# A minibinder at the surface of HisH

The starting design is a 72-residue helical minibinder set against bacterial HisH, a subunit of imidazole glycerol phosphate synthase.

Target sequence: MITILSYGSGNVNAIANIFSKEGIPFEIAGNANSLANASKVVLPGVGAFDQTMDLLNESGMRETLDQLVLSERIPVLGVCVGMQVMAKRSDEGIASGLGWIDAVVKQMDTSSLDAKPYLPHMGWNSIHQRQPHRILDGVDEKRGFYFLHSYCFHSSDPANILTTTVYGQEFCSSVVAGNIFGFQFHPEKSHSNGIRLFKNFAEL

Starting binder: SDEEIKEALEKFDFSEIRDDPNLDELIKKILGSKLDKVLILAFKSEGVEFDSSLFTEAEKLYIFKSLFINNR

Predicted structure:
């Protein structure tokens, strides 16, 4: 059963509506007991790094989530700030992240952009696949996905980079680390490409 | 007026509230129903149309913070 975490951040209902329309069985978990039987997890998020971590820590689900992801190694998909919190920390704030990936989150480099506003990176942008993975099967790289962010993920290990995107400079737009997946973009706002990714995740 | 809203936003010092754990609620209290108009005006001043119907409230708050708090 795919479980969407509902801890106070992210576009939970938009993701749930996609799963419902596509016939993908799912649950929404608001506490550790509801989360405990998950076979796959979606970790959504919209907002500031520290607020996201505060909400997750206050939800009572953090310990169970860590156990499922790190010990039982079930697939997890982080969306937007849900990806970013997989890092150790962010320049956006002072909170420690989940630390699942040896990475830091930094503000995007806008020095080569010439049209204001430089941030947030907002709108459709393509992706460039940096390694094969079946989670990307059937995705149209040029059409890409919908982005909304001002900070981006810097992994210490280039093997974690699944896709990159250019917004002035090239940045990591998605990551993979074994069972851990993260998308900086919003598949729930990305129409058929986003639906394809969620179906691929469900089929892992 | 639109000009008065733009001038007020330019003069307001957001640095003192940037780290407030209740920042989203504070922004909502300050702006109320005017969040959409503020964002439309901010993008219009750069020659960009902003369609607020494409975004959730959480996304609009994130965009506002990016424009007026984090990147100012």
């Amino acid at each position: 059963m795919i479980t969407i975490l509902s801890y106070g951040s992210g576009n939970v209902n938009a993701i749930a509506n996609i799963f419902s329309k596509e016939g993908i069985p799912f649950e929404i978990a608001g506490n550790a007991n509801s989360l405990a039987n998950a076979s796959k997890v979606v970790l959504p998020g919209v907002g500031a790094f520290d607020q996201t971590m505060d909400l997750l820590n206050e939800s009572g689900m953090r310990e169970t989530l860590d156990q499922l992801v790190l010990s039982e190694r079930i697939p997890v998909l982080g969306v937007c700030v849900g990806m970013q919190v997989m890092a150790k920390r962010s320049d956006e704030g002072i909170a420690s992240g989940l630390g699942w990936i040896d990475a830091v989150v930094k503000q995007m480099d806008t020095s080569s952009l010439d049209a204001k506003p430089y941030l947030p990176h907002m709108g459709w942008n393509s992706i460039h696949q940096r390694q094969p993975h079946r989670i990307l099967d059937g995705v149209d790289e040029k059409r890409g996905f919908y982005f909304l962010h001002s900070y981006c993920f810097h992994s210490s290990d280039p093997a974690n980079i699944l896709t990159t995107t250019v917004y002035g400079q090239e940045f990591c737009s998605s990551v993979v680390a074994g069972n851990i997946f993260g998308f900086q973009f919003h598949p729930e706002k990305s129409h058929s490409n986003g639906i394809r990714l969620f179906k691929n995740f469900a089929e892992l | 007026s639109d000009e008065e809203i733009k001038e007020a936003l330019e003069k307001f010092d957001f640095s003192e509230i940037r780290d407030d754990p209740n920042l989203d609620e504070l922004i909502k209290k300050i702006l109320g129903s005017k969040l959409d108009k503020v964002l439309i005006l901010a993008f219009k001043s750069e020659g960009v149309e902003f369609d607020s119907s494409l975004f959730t409230e959480a996304e609009k708050l994130y965009i506002f913070k990016s424009l007026f708090i984090n990147n100012r």

All structures and binding effects here are computed predictions, not measurements. Residues belong to the binder unless labelled as the target's.

Helix 4 supplies much of the interface, with Glu59, Tyr62 and Ile63 gathered around target Leu148 and Ser66 hydrogen-bonded to target Ser150. Phe43, Phe50 and Phe55 meet target Met122, while Phe43, Glu46 and Leu67 rest against target Pro117. Each step edits the current lead, the best design so far.

## Helix 4 and the end of helix 3

Step 1 changes alanine 58 to tryptophan and tyrosine 62 to asparagine, both in helix 4. Ala58 grazes target Val46; Tyr62 lies against target Gly47, Leu148 and His149 and hydrogen-bonds to the backbone of target Ser150. The predicted effect on binding is strongly unfavorable. No reliable pose emerges, and either the lost ring or the added bulk could be responsible.

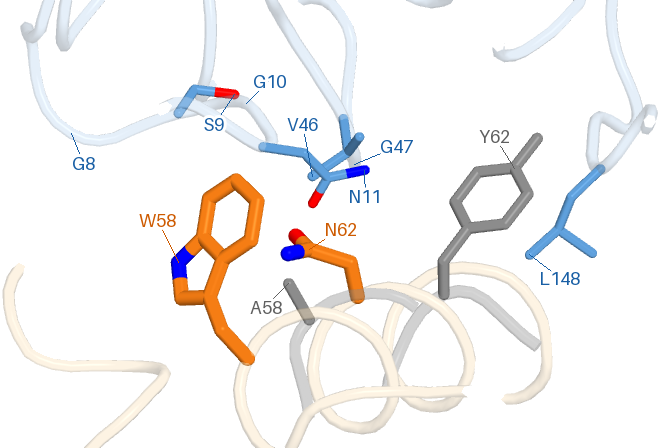
Tyrosine 62 to asparagine and alanine 58 to tryptophan near target Val46, Gly47 and Leu148, with old side chains gray, new ones orange and target residues blue. Each close-up shows one of several predicted models, with close polar atoms joined by dashes; only those that persist from model to model count as bonds in the text.

Step 2 changes glutamate 46 to arginine in helix 3 and leucine 67 to methionine in helix 4. Both originals contact target Pro117, and Glu46 also meets target Lys116. Modelled binding parallels that of the current lead, which stays. Those contacts persist, and Arg46 adds hydrogen bonds to target Tyr167 and the target Pro117 backbone, with no evident net gain.

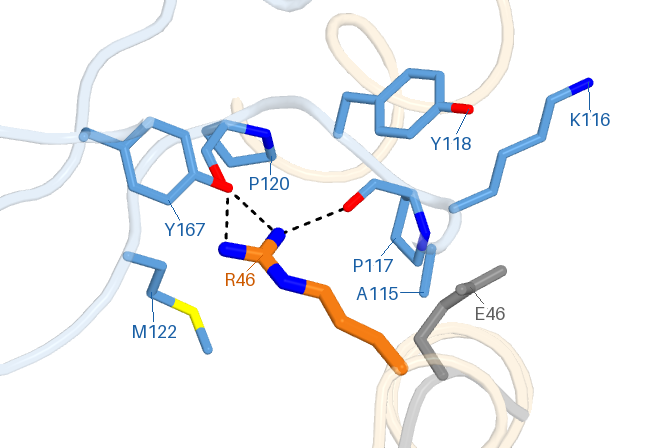
Glutamate 46 to arginine near target Lys116, Pro117 and Tyr167, with the old binder laid onto the new pose.

Step 3 changes glutamate 59 to tyrosine and tyrosine 62 to arginine. Both originals touch target Leu148, and Glu59 also hydrogen-bonds to target Asn11 and forms a salt bridge with target Lys189. Introducing the pair sharply decreases predicted affinity. The variant cannot be placed with confidence, suggesting that at least one original side chain anchors helix 4.

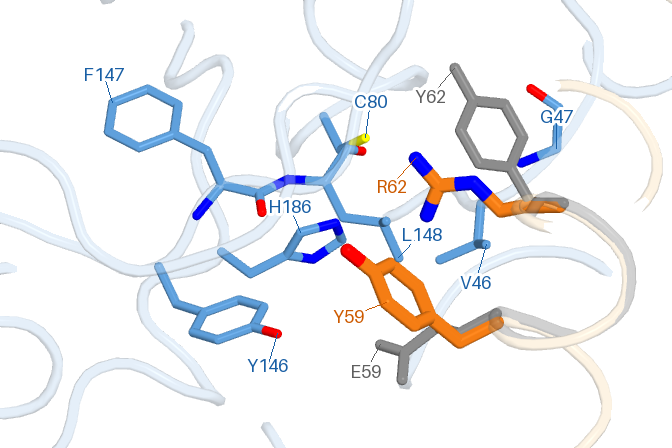
Glutamate 59 to tyrosine and tyrosine 62 to arginine, laid onto the earlier pose near target Val46, Gly47 and Leu148.

Step 4 changes glutamate 46 to lysine, beside target Lys116 and Pro117. The computed call is neutral, and the edit is not kept. Lys46 touches both and adds hydrogen bonds to their backbones and to target Tyr167. Such bonds may do little more than replace bonds to water.

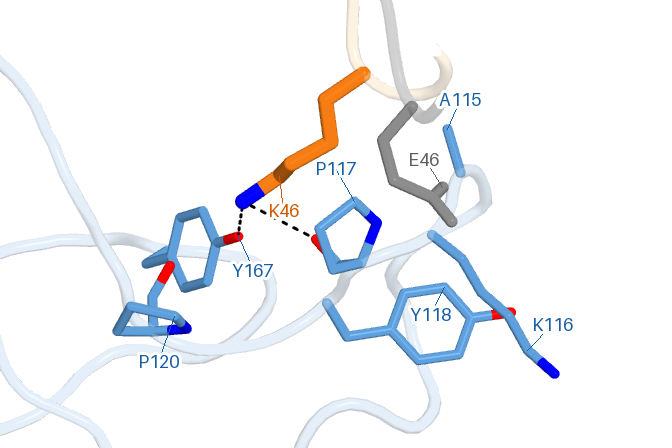
Glutamate 46 to lysine near target Lys116, Pro117 and Tyr167, with the old binder laid onto the new pose.

## Around target Pro117

Step 5 changes valine 48 to arginine in the loop after helix 3, where valine only brushes target Lys116 and Pro117. The variant outperforms the current lead in predicted binding and replaces it. Arg48 lies against target Pro117 and hydrogen-bonds to its backbone, so longer reach and a polar tip probably help.

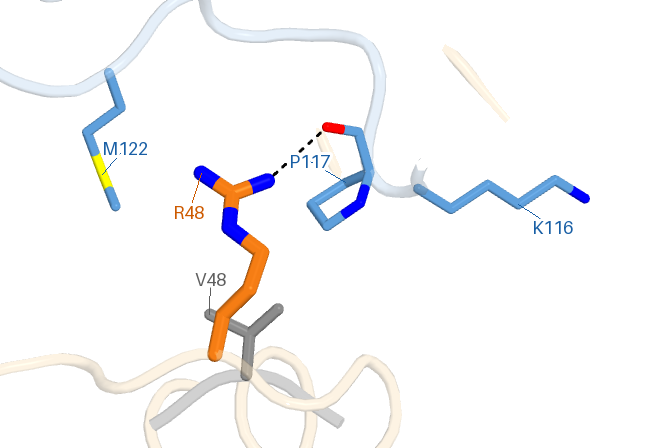
Valine 48 to arginine near target Lys116, Pro117 and Met122.

Step 6 changes glutamate 46 to lysine and leucine 67 to isoleucine, both at target Pro117. Together they decrease predicted affinity. Lys46 keeps its packing, but the branched Ile67 leaves that proline and merely skims target Leu119 and Pro120. That loss may matter, as may placing a positive charge near Arg48.

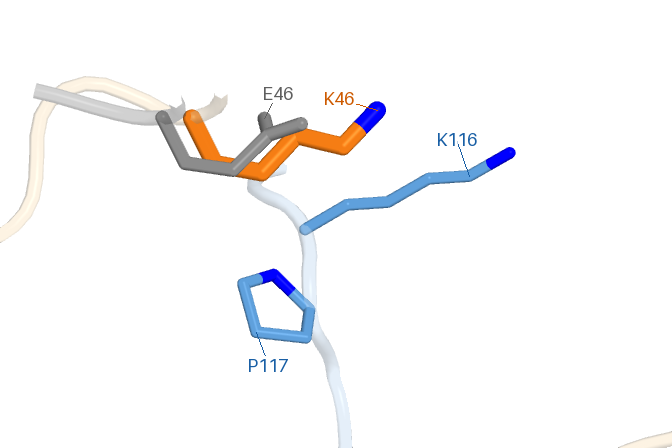
Glutamate 46 to lysine beside target Lys116 and Pro117.

Step 7 changes glutamate 46 to glutamine, removing the charge beside target Lys116 and Pro117. The prediction is unfavorable. Gln46 touches only the proline, and Phe43 loses its own contact there. Since positive residues were tolerated earlier, the acid may matter mainly once Arg48 is nearby.

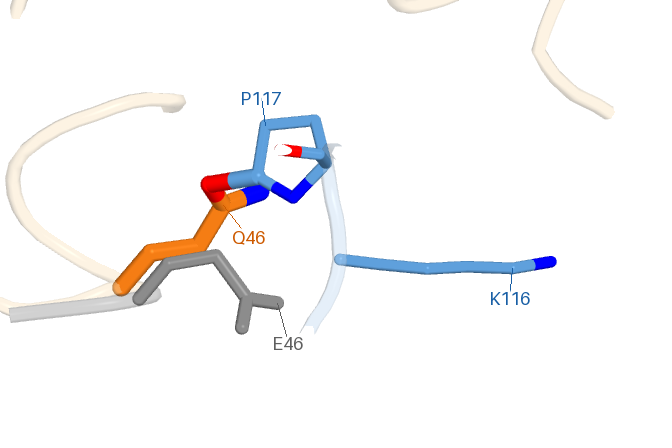
Glutamate 46 to glutamine beside target Lys116 and Pro117.

Step 8 changes phenylalanine 43 to valine in helix 3, where the ring spans target Pro117 and Met122. Modelled binding falls short of the current lead's. Val43 reaches only the methionine, and Ser66 loses its bond to target Ser150, although Arg48 gains one to the target Pro120 backbone. Valine seems too small to bridge this patch.

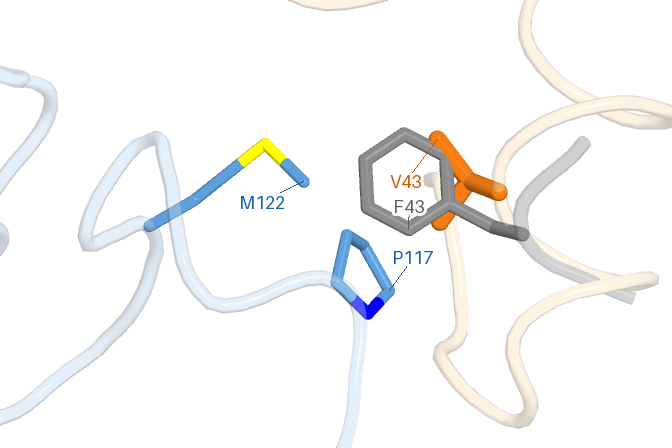
Phenylalanine 43 to valine near target Pro117 and Met122.

## The rim and the methionine patch

Step 9 changes aspartate 19 to asparagine in a loop and lysine 65 to arginine in helix 4. Neither original touches the target consistently. The pair increases predicted affinity and is carried forward. Asn19 grazes target Glu92, and Arg65 grazes target Ala48. Removing an acid near a target glutamate may ease repulsion, but neither edit can be credited alone.

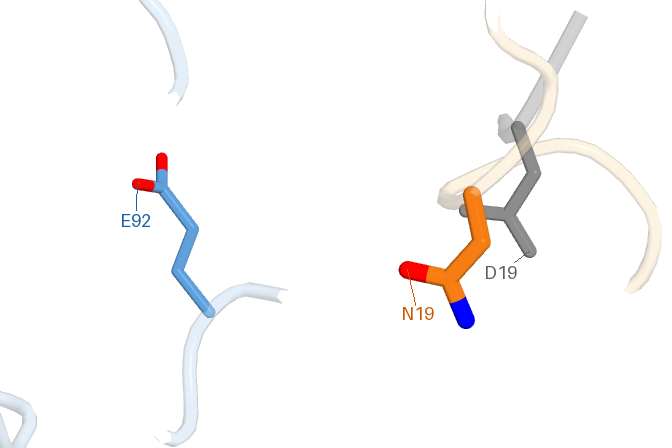
Aspartate 19 to asparagine near target Glu92.

Step 10 changes arginine 65 to methionine, at that light contact with target Ala48. The computed call is unfavorable. Met65 finds no lasting partner, suggesting that arginine's reach or charge is useful here.

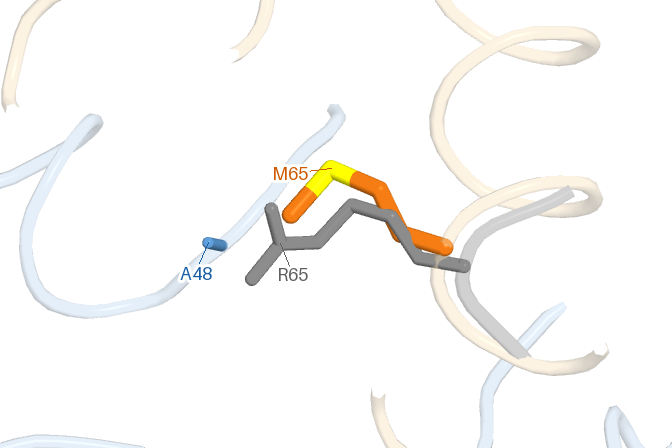
Arginine 65 to methionine near target Ala48.

Step 11 changes phenylalanine 43 to glutamate and glutamate 46 to glutamine; together the originals cover target Lys116, Pro117 and Met122. Predicted binding falls far below the current lead's. Glu43 retains only target Met122, Gln46 retains only target Pro117, and Phe50 leaves the methionine. A charge in this nonpolar patch probably compounds the cost of Gln46.

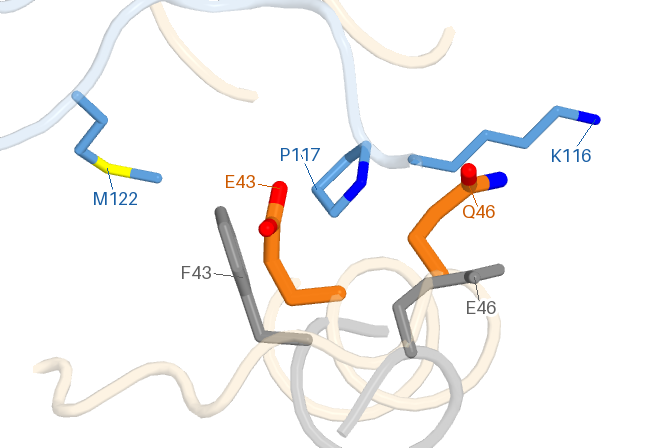
Glutamate 46 to glutamine and phenylalanine 43 to glutamate near target Lys116, Pro117 and Met122.

Step 12 changes leucine 54 to glutamate in the loop and isoleucine 69 to valine in helix 4. The Leu54 backbone hydrogen-bonds to target Lys189, while Ile69 has no regular target partner. Introducing both raises predicted affinity, giving a new current lead. Glu54 keeps the backbone bond and Val69 stays off the target, so the contacts do not explain the gain.

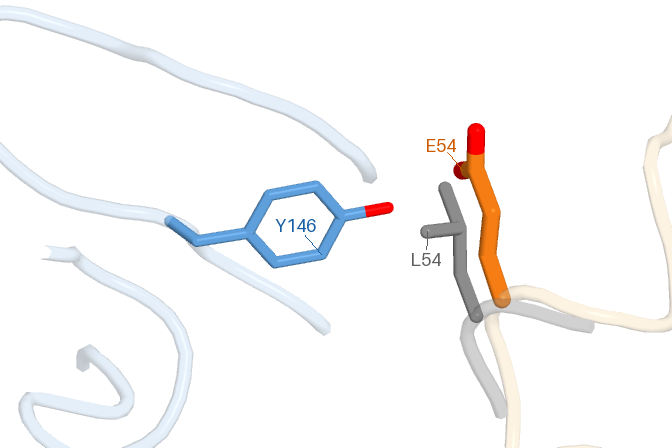
Leucine 54 to glutamate near target Tyr146.

## Glu46 and positions away from the interface

Step 13 changes glutamate 10 to glutamine in helix 1, off the interface, and glutamate 46 to glutamine at target Lys116 and Pro117. The prediction is strongly unfavorable. Gln46 keeps both contacts this time, but Phe50 leaves target Met122 and Arg65 leaves target Ala48, hinting at wider loosening.

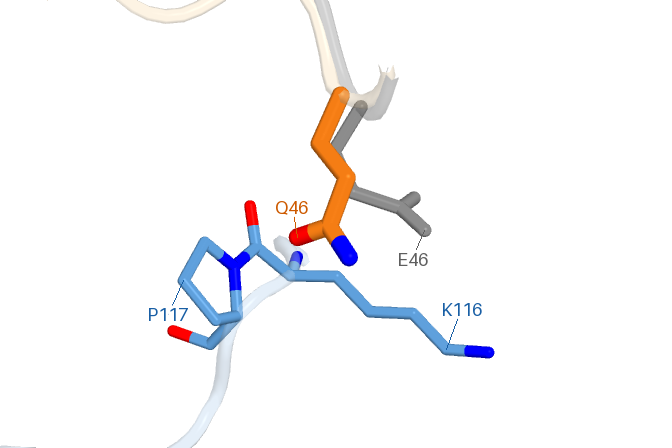
Glutamate 46 to glutamine with target Lys116 and Pro117.

Step 14 changes phenylalanine 12 to tyrosine, at a loop position without stable target contact, and again glutamate 46 to glutamine. The variant greatly underperforms the current lead in modelled binding. Gln46 loses target Lys116, Phe43 loses target Pro117, and Phe50 loses target Met122. Disturbed aromatic packing is a plausible cause.

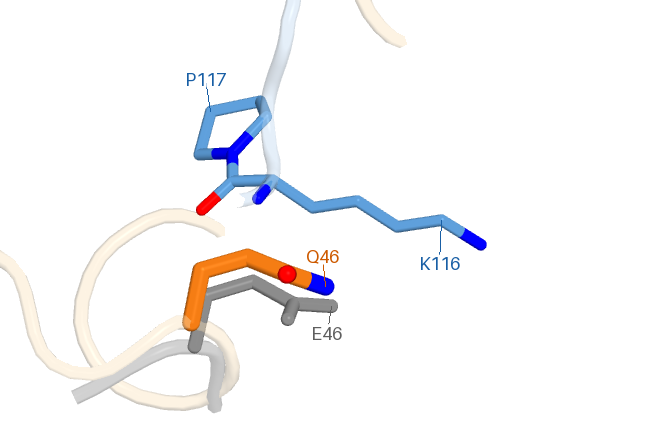
Glutamate 46 to glutamine near target Lys116 and Pro117.

## The aromatic loop and helix 2

Step 15 changes phenylalanine 50 to tyrosine and arginine 65 to histidine; the originals rest on target Met122 and Ala48, respectively. The pair markedly decreases predicted affinity. Neither replacement holds a target contact. The added hydroxyl may suit the nonpolar patch poorly, and histidine may lack the reach or charge.

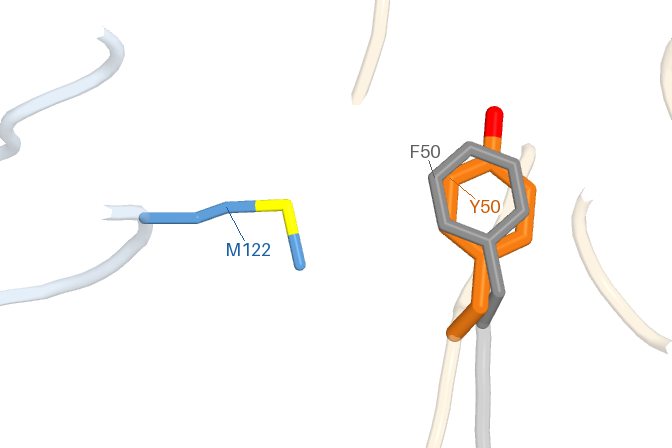
Phenylalanine 50 to tyrosine near target Met122.

Step 16 changes phenylalanine 55 to histidine, where the loop meets target Met122, Tyr146 and Leu148. The computed call is unfavorable. His55 trades that packing for a hydrogen bond to target Tyr146, apparently a poor exchange for a broad hydrophobic contact.

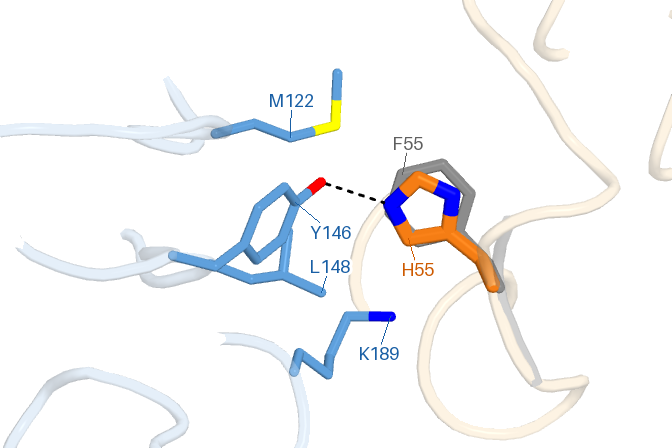
Phenylalanine 55 to histidine among target Met122, Tyr146, Leu148 and Lys189.

Step 17 changes aspartate 24 to threonine in helix 2, where aspartate hydrogen-bonds to target Gln51. Predicted binding trails the current lead's. Thr24 keeps the bond, and Arg65 gains a salt bridge to target Glu92, leaving the decline unexplained.

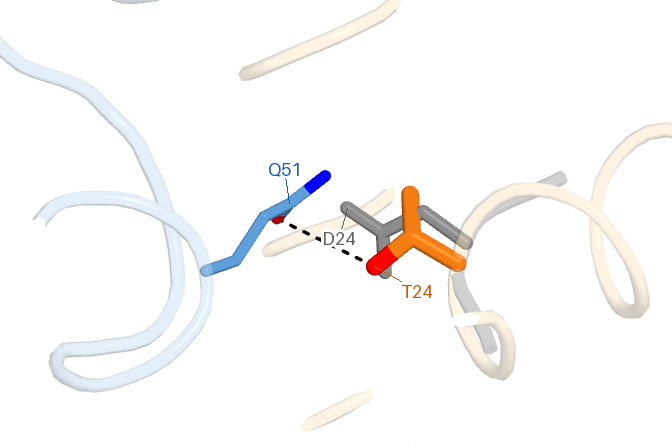
Aspartate 24 to threonine near target Gln51.

## The interface as a whole

The best design comes from step 12, and its predicted binding is far better than the start's. It carries valine 48 to arginine, aspartate 19 to asparagine, lysine 65 to arginine, leucine 54 to glutamate and isoleucine 69 to valine.

Final binder: SDEEIKEALEKFDFSEIRNDPNLDELIKKILGSKLDKVLILAFKSEGREFDSSEFTEAEKLYIFRSLFVNNR

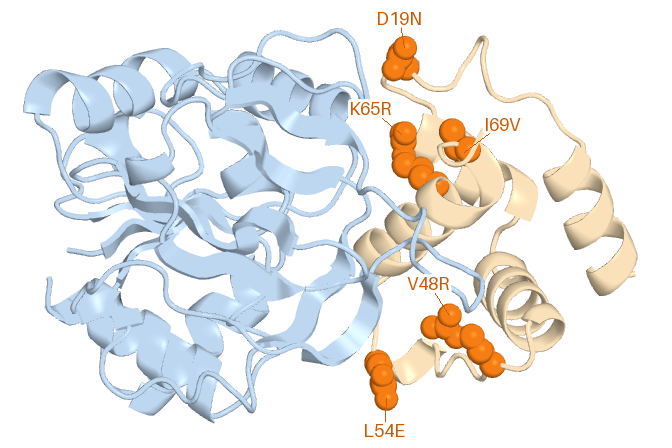
The final complex, with the target pale blue, the binder pale orange and side chains that differ from the start as orange spheres.

The predictions favor phenylalanines at 43, 50 and 55 around target Met122, and a helix 4 that keeps small Ala58, acidic Glu59 and aromatic Tyr62, though these three are tested only in pairs. Near target Pro117, they favor a long hydrogen-bond donor, Arg48, alongside Glu46. At the rim they favor Arg65 and Asp24, while Asn19, Glu54 and Val69 are supported only as parts of paired edits. They argue against shrinking the aromatic positions or making them polar, against removing the acid at 46 once Arg48 is present, and against trading broad packing for a hydrogen bond.